The target was a protein with a ribosomal eL8/eL30/eS12/Gadd45 domain, from an unclassified member of Candidatus Altiarchaeales; the chain used may be just one domain of it. Its binding site combined helical surfaces with neighboring loops and a little strand.

Target sequence: MKKLTKNLDIMLKTGEALMGSNSVMKRLLTGKAKLVLFTENCPDDIKERVVYYSRLAKTPCHEIKASSLELGSMCKTQYPVSVMAIINQGDSEITELFK

Starting 91-residue minibinder: DRPVERMLRRFWRRLERLERIAKRIGDIDLLLMVKEDQHAVRELREAWERAKNDESEEARKLRNLVRGSEKTAEEAIDEADREIREAERRQ

Predicted structure:
């Protein structure tokens, strides 16, 4: 948890991410992301589609042990986030956390 | 707080309208967006109910988080309105 929070902070300051299943799926259909993350309480319908499109795009996709409220807080969005994509990790080591 | 509760209720009503439209026109992407925002509203409502009568520091932080969501929720409502108009043009 602490390592994820720190890497998300660095990534958001020095890199690029998309938040929300619609934005993430659109990116997966038309481009590549470095990593897709979804929360443990992500609704099943959304989770299934995100996993499917990540597989088609050959993008790593992982569940994190956090609620959507917690992920939103880590990303300082002031709104729950169930799905996000890392487009550019910047100076973070966020992709290393999921190997 | 009544403003937070009114905002969440208004957002939920708008999401219900979008859900009906998405189902009618068969727009799966719109339906998924609606389901995601419905999930978010439930999370915020539950967080508010847990925290509104609790004087602890953790509850205060949670109340502030929910209050802070108002601007983001209003932006999401405006986005939803634009998507409704776009979807109706495709009919």
């Amino acid at each position: 948890m602490k390592k994820l929070t720190k890497n998300l902070d660095i990534m958001l300051k020095t890199g690029e991410a998309l938040m929300g299943s619609n934005s993430v799926m659109k990116r997966l259909l038309t481009g590549k992301a470095k990593l897709v993350l979804f929360t443990e309480n992500c609704p099943d319908d959304i989770k299934e589609r995100v996993v499917y499109y990540s597989r088609l795009a050959k993008t790593p996709c992982h569940e994190i042990k956090a609620s959507s409220l917690e992920l939103g807080s880590m990303c300082k969005t002031q709104y729950p986030v169930s799905v996000m994509a890392i487009i550019n990790q910047g100076d973070s080591e966020i992709t290393e956390l999921f190997k | 707080d009544r403003p937070v509760e009114r905002m969440l209720r208004r957002f939920w009503r708008r999401l219900e309208r979008l859900e009906r439209i998405a189902k009618r026109i068969g727009d799966i992407d719109l339906l998924l967006m609606v389901k995601e925002d419905q999930h978010a509203v439930r999370e915020l409502r539950e967080a508010w109910e847990r925290a509104k009568n609790d004087e602890s520091e953790e509850a205060r932080k949670l109340r502030n988080l929910v209050r802070g969501s108002e601007k983001t929720a209003e932006e999401a409502i405006d986005e939803a309105d634009r998507e409704i108009r776009e979807a109706e043009r495709r009919q």

The binder's second helix supplied most starting contacts, running from the target's charged Asp45 and Arg49, past Ser21 and Ile46, to the loops bearing Asn41 and Tyr79. All structures and binding effects here were computed, not measured, and may be mistaken.

The first variant was E36Y/E74R. Binder Glu36, in the second helix, lay against target Gly20, Ser21 and Ile46 and hydrogen-bonded to Ser21; Glu74, in the third, had no lasting contact. The modelled interface improved, and this became the current lead. Tyr36 gave up the Ser21 bonds but reached farther, to target Ser82 and Val83, hydrogen-bonding to the Ser82 backbone. Arg74 stayed off the target, so the likelier cause was a ring filling a partly nonpolar recess better than a carboxylate.

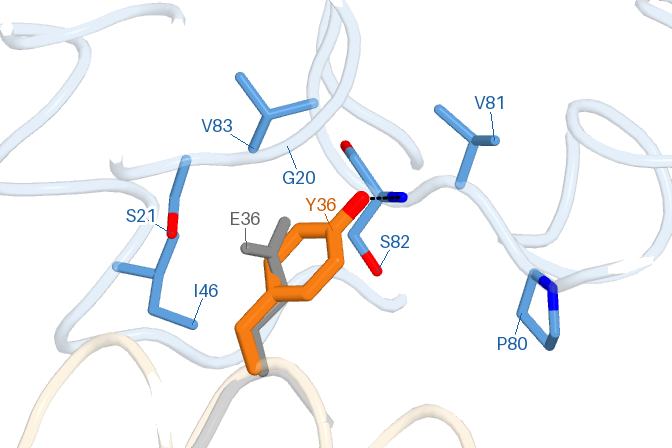
E36Y is shown near target Gly20, Ser21, Ile46, Ser82 and Val83, with the old side chain gray, the new one orange and target residues blue. The close-ups each come from a single predicted structure, whose polar contacts are dashed; the text counts only contacts that most of the models share.

H39M/L65T changed binder His39, which touched target Pro43 and hydrogen-bonded to Ser68 and the Asn41 backbone, and third-helix Leu65, which touched target Leu69. Predicted affinity decreased sharply, and the variant was dropped. No reliable binding arrangement emerged. Methionine cannot reproduce histidine's hydrogen bonding, though shortening Leu65 may also have mattered.

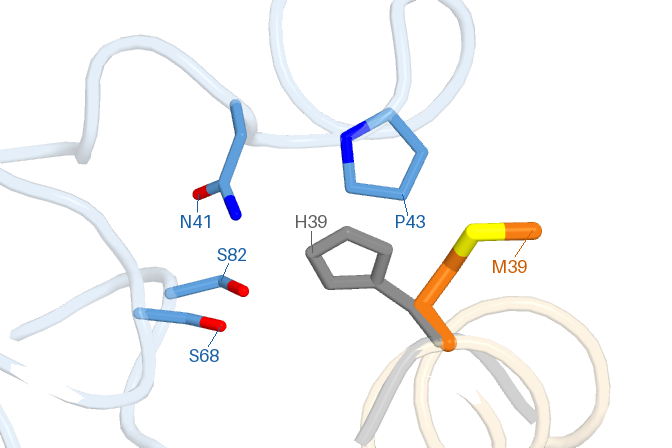
H39M, laid onto the earlier design's pose, appears beside target Asn41, Pro43 and Ser68.

M33Y/H39L replaced binder Met33, which grazed target Asn22, and again His39 at the Asn41 loop. The pair was expected to hurt badly and was discarded. The binder's placement was too uncertain to read contacts, but a second nonpolar replacement suggested that position 39 needed polarity.

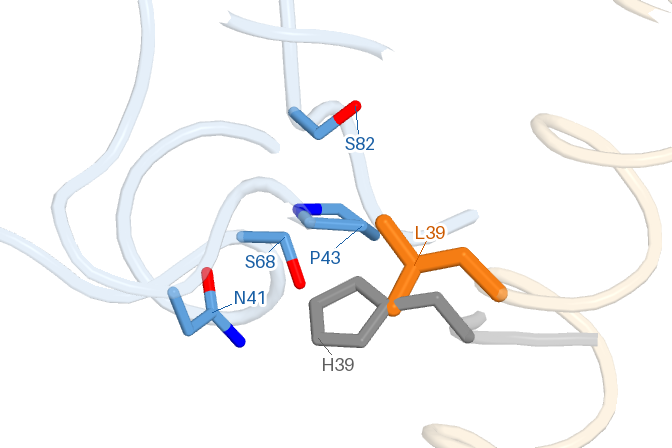
H39L is shown with target Asn41, Pro43 and Ser68.

In K35Y/A47V, binder Lys35 had formed a salt bridge with target Asp45 and touched Ile46, while Ala47 only brushed target Leu69. The modelled interface deteriorated, so the lead stood. Val47 now rested against Leu69, but Tyr35 merely skimmed Asp45 and Ile46. The added nonpolar contact apparently did not repay the lost charge pair.

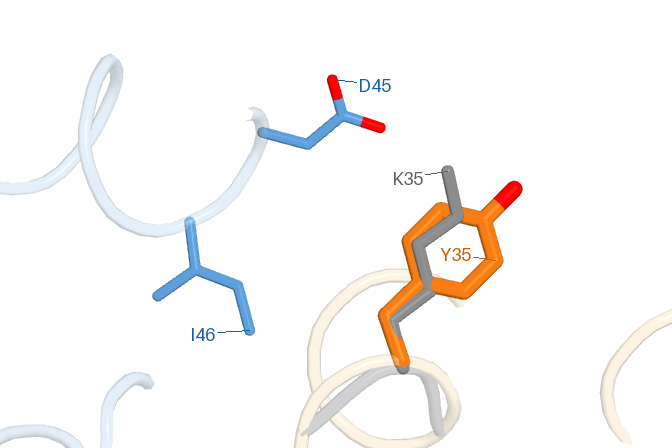
K35Y appears next to target Asp45 and Ile46.

F11D/Y36F altered binder Phe11, a first-helix residue lying against target Tyr79, and removed the hydroxyl from Tyr36 in the recess by target Ser82. Predicted affinity fell steeply, and neither mutation was kept. Asp11 left the target, and Phe36 retained Ser21, Ile46 and Val83 but lost Gly20 and Ser82. Either the missing hydroxyl or a charge in a formerly aromatic spot could have been responsible.

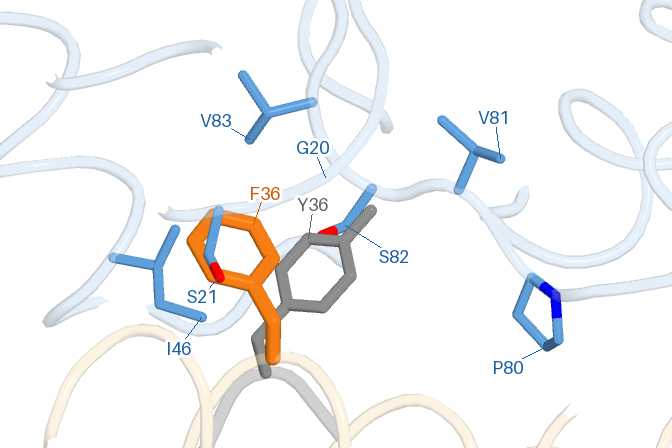
Y36F is shown among target Gly20, Ser21, Ile46, Ser82 and Val83.

F11W/Y36F revisited the same residues, facing target Tyr79 and the recess. Predicted affinity was essentially unchanged, and the lead was retained. Trp11 made no persistent contact, and Phe36 again lacked the Ser82 bond, while binder Asp29 gained a hydrogen bond to target Tyr53. The hydroxyl thus looked dispensable, pointing to Asp11 as the previous variant's main problem.

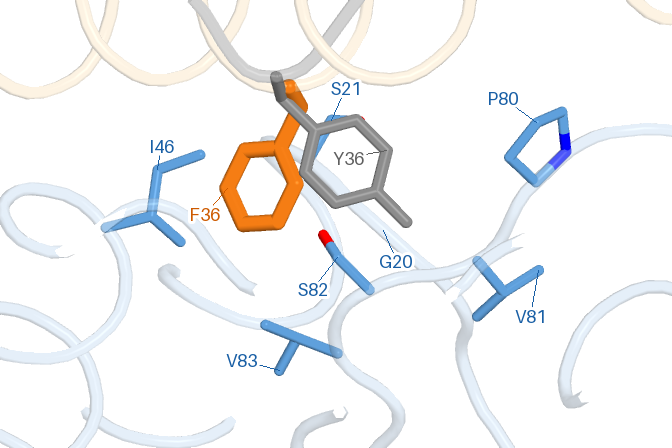
Y36F is drawn with target Gly20, Ser21, Ile46 and Val83.

F11Y/Y36L put tyrosine at the binder's Tyr79 contact and leucine in the recess. Here the modelled interface deteriorated greatly, and the pair was set aside. Tyr11 only grazed target Tyr79, and binder Asp37 lost its hydrogen bond to that residue. Leu36 touched Ser21, Ile46 and Val83 but missed Gly20 and Ser82, perhaps filling the space less well than a flat ring.

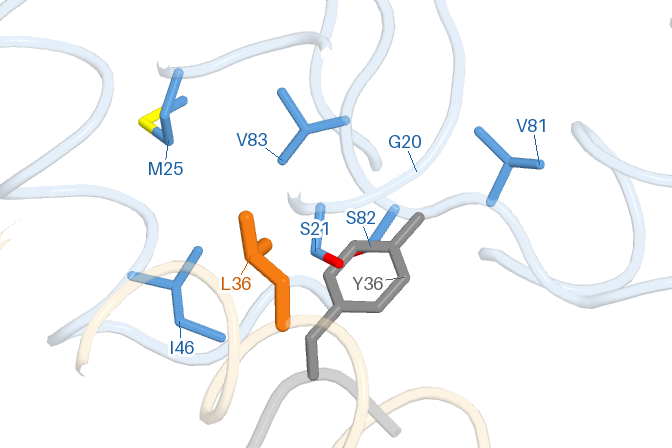
Y36L appears among target Gly20, Ser21, Ile46 and Val83.

K35R/Y36T changed the binder's partner for target Asp45 along with the neighboring ring in the recess. A large decrease in predicted affinity ruled it out. Arg35 preserved its salt bridge, but Thr36 offered only a hydrogen bond to target Ser21, and binder Asp29 lost its salt bridge to target Arg49. Threonine was probably too short for the recess.

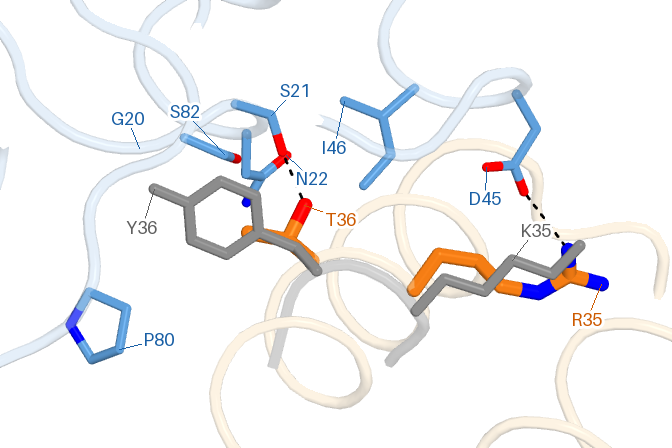
K35R and Y36T are shown near target Ser21, Asp45 and Ile46.

Y36H/H39M replaced both binder Tyr36, in the recess, and His39, at the target's Asn41 loop. This was expected to hurt severely and went no further. The complex could not be modelled with confidence. Since H39M had already featured in a similar result, histidine at 36 could not be judged separately.

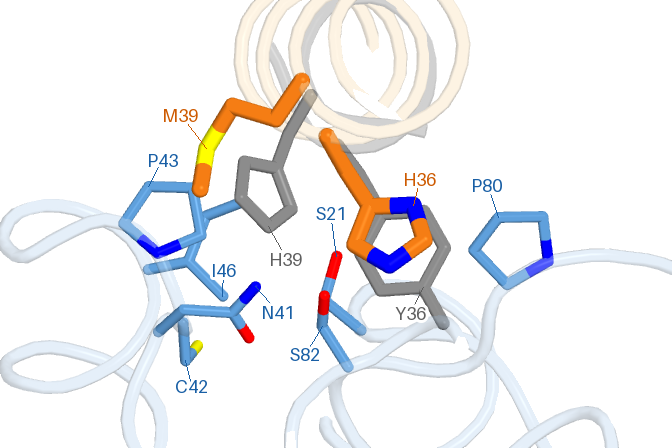
Y36H and H39M, overlaid on the earlier design's pose, appear with target Ser21, Asn41, Pro43 and Ile46.

H39S/A40W shrank binder His39, at the Asn41 loop, and enlarged Ala40, which sat against target Tyr79 and Pro80. The modelled interface deteriorated markedly, leaving the lead in place. Ser39 kept only the Pro43 contact, so polarity alone seemed insufficient without reach. Trp40 still touched Tyr79 and Pro80, but binder Phe11, Asp37 and Leu44 all lost hold of Tyr79, suggesting crowding.

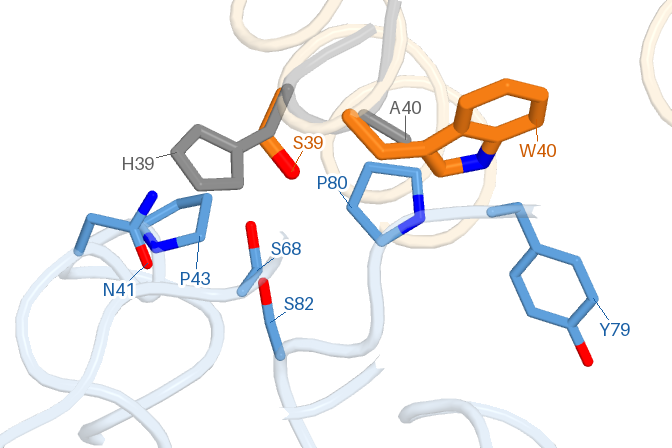
H39S and A40W are shown with target Asn41, Pro43, Tyr79 and Pro80.

Y36P/S69K exchanged the binder's ring in the recess and third-helix Ser69, which brushed target Gln78. Predicted affinity decreased drastically, and the variant was rejected. No dependable docking was found. Proline both removes the ring and lacks the backbone hydrogen a helix needs, making it the likelier culprit.

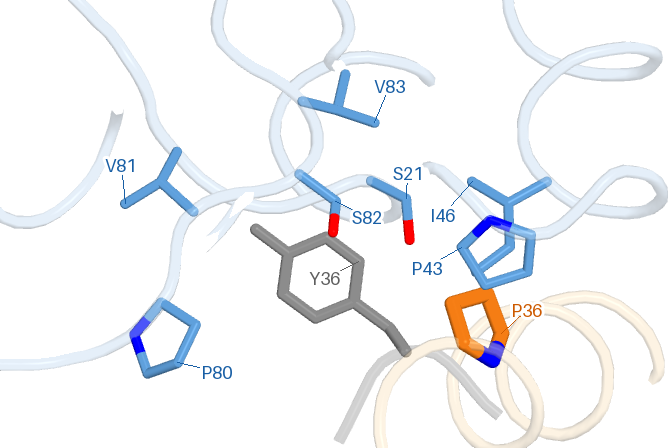
Y36P, superposed on the earlier design's pose, appears near target Ser21, Ile46, Ser82 and Val83.

P3R/R17E changed two first-helix binder residues, neither in regular contact with the target. Predicted affinity increased, and the variant became the current lead, still carrying E36Y/E74R. The new side chains also stayed clear of the target. Elsewhere, binder Asp29 bonded to target Tyr53, Leu32 met target Ile46 and Ala73 met target Tyr79, while the contacts of binder Phe11 and Leu65 lapsed. An indirect effect on the helix bundle was possible, but the contacts did not establish a cause.

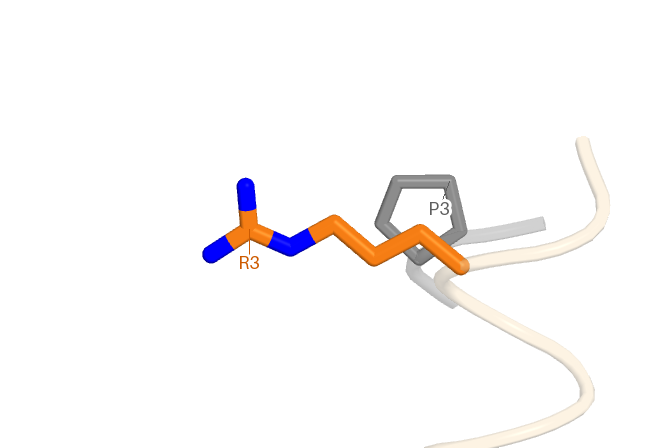
P3R is shown with no target residue close enough to draw.

M33S/Y36L shortened binder Met33, now resting against target Asn22, and removed the ring from the recess. The combination was expected to hurt greatly and was not adopted. Its binding geometry remained unresolved. The result fitted the earlier Leu36 variant, although losing Met33 may have contributed.

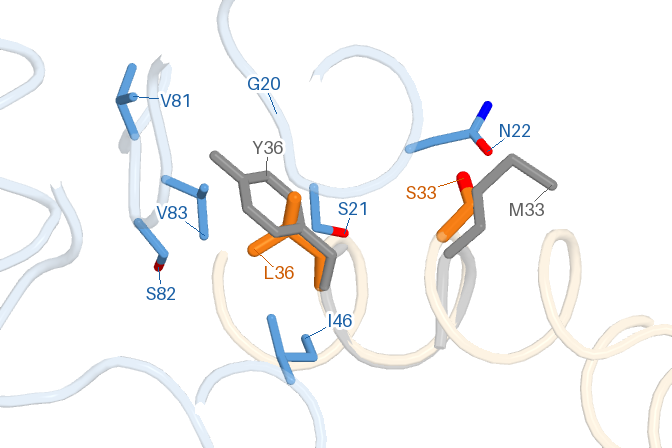
M33S and Y36L appear with target Ser21, Asn22, Ile46 and Val83.

L32A/L44I altered binder Leu32, nestled against target Asp45, Ile46 and Arg49, and Leu44, against target Tyr79 and Pro80. The modelled interface deteriorated substantially, so both leucines stayed. Ile44 kept its partners, whereas Ala32 only skimmed the surface, plausibly leaving a gap. Binder Ala73 and Ala76 also came away from target Tyr79, so the damage was not purely local.

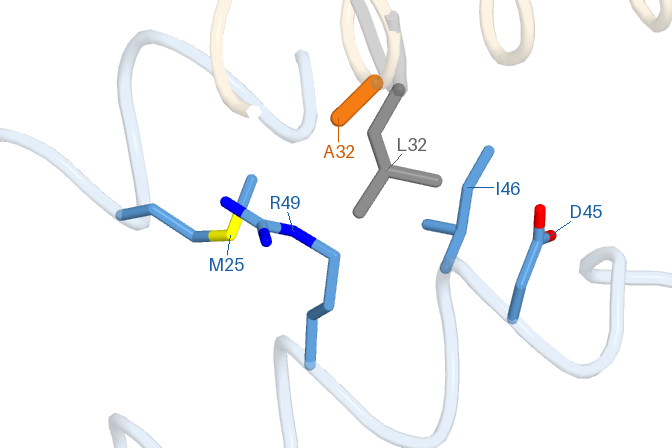
L32A is shown beside target Met25, Asp45, Ile46 and Arg49.

I28V/S69G trimmed binder Ile28 and Ser69, which lightly touched target Arg49 and Gln78, respectively. Predicted affinity held about level, and the lead did not change. Both smaller residues kept those glancing contacts, suggesting that the original side chains contributed little.

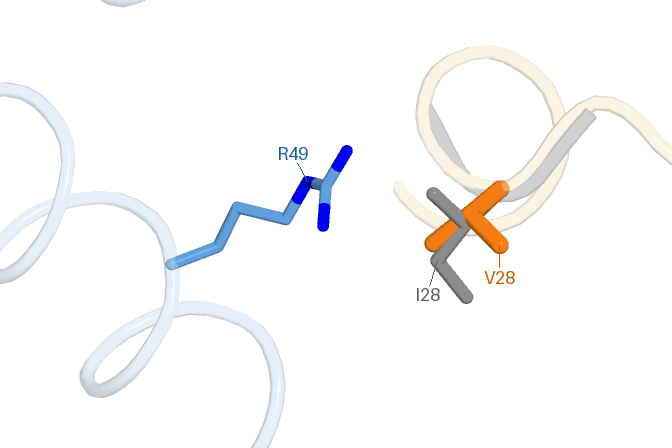
I28V appears near target Arg49.

L44Y/E83Q changed binder Leu44, against target Tyr79 and Pro80, and third-helix Glu83, which hydrogen-bonded to target Asn22 and formed a salt bridge with Lys26. Predicted affinity dropped heavily, and the pair was abandoned. The model gave no trustworthy placement. Crowding by tyrosine, loss of the charge pair, or both could explain this.

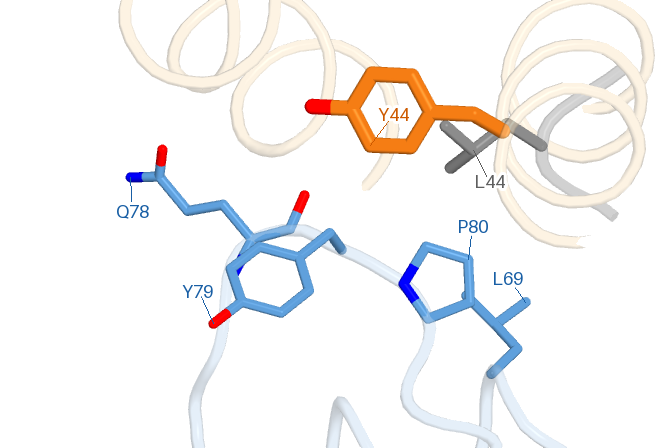
L44Y is shown with target Leu69, Gln78, Tyr79 and Pro80.

K35Y/A47I replaced binder Lys35, paired with target Asp45, and Ala47, at the edge of target Leu69. The modelled interface deteriorated severely, and the lead remained. Ile47 settled against Leu69, while Tyr35 made only faint contact with Asp45 and Ile46. As with K35Y/A47V, extra bulk seemingly could not replace the salt bridge, though it might itself have been harmful.

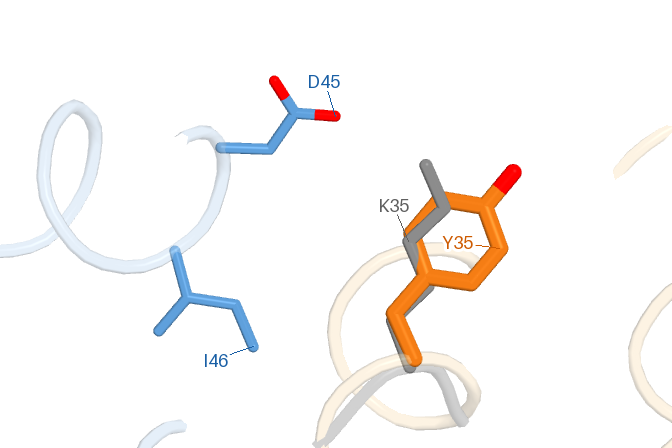
K35Y is drawn beside target Asp45 and Ile46.

The best design overall was therefore P3R/R17E/E36Y/E74R, with a confidently modelled interface and a large increase in predicted affinity over the start.

Final sequence: DRRVERMLRRFWRRLEELERIAKRIGDIDLLLMVKYDQHAVRELREAWERAKNDESEEARKLRNLVRGSEKTAREAIDEADREIREAERRQ

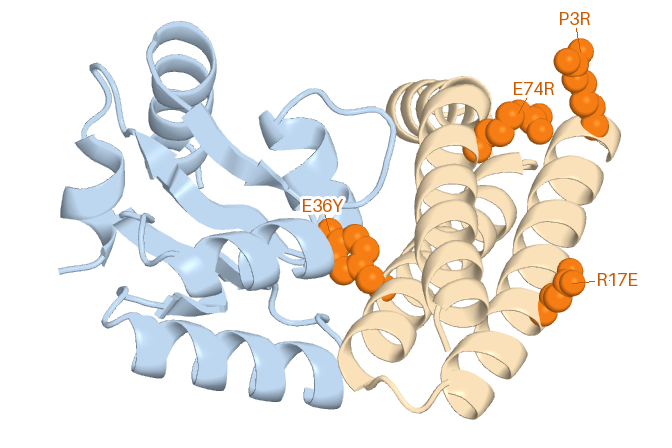
The whole final complex is shown with the target pale blue, the binder pale orange and side chains differing from the start as orange spheres.

For this target, the predictions favored a binder helix with an aromatic ring, tyrosine or possibly phenylalanine, at position 36, filling the recess between target Ser21, Ile46 and Val83. They favored histidine at 39 for the target's Asn41 loop, a positive charge at 35 for target Asp45, and leucine-sized bulk at 32 over target Ile46. Against target Tyr79 and Pro80, a small residue at 40 and leucine at 44 appeared to fit. Binder Asp29, Asp37, Glu43 and Glu83 supplied polar contacts around this core, though their individual worth was not established.

Because mutations came in pairs, each preference remained an inference. The predictions argued against nonaromatic residues at 36, nonpolar or short ones at 39, large rings at 40 or 44, aspartate at 11, and trading the salt bridge to target Asp45 for extra nonpolar contact.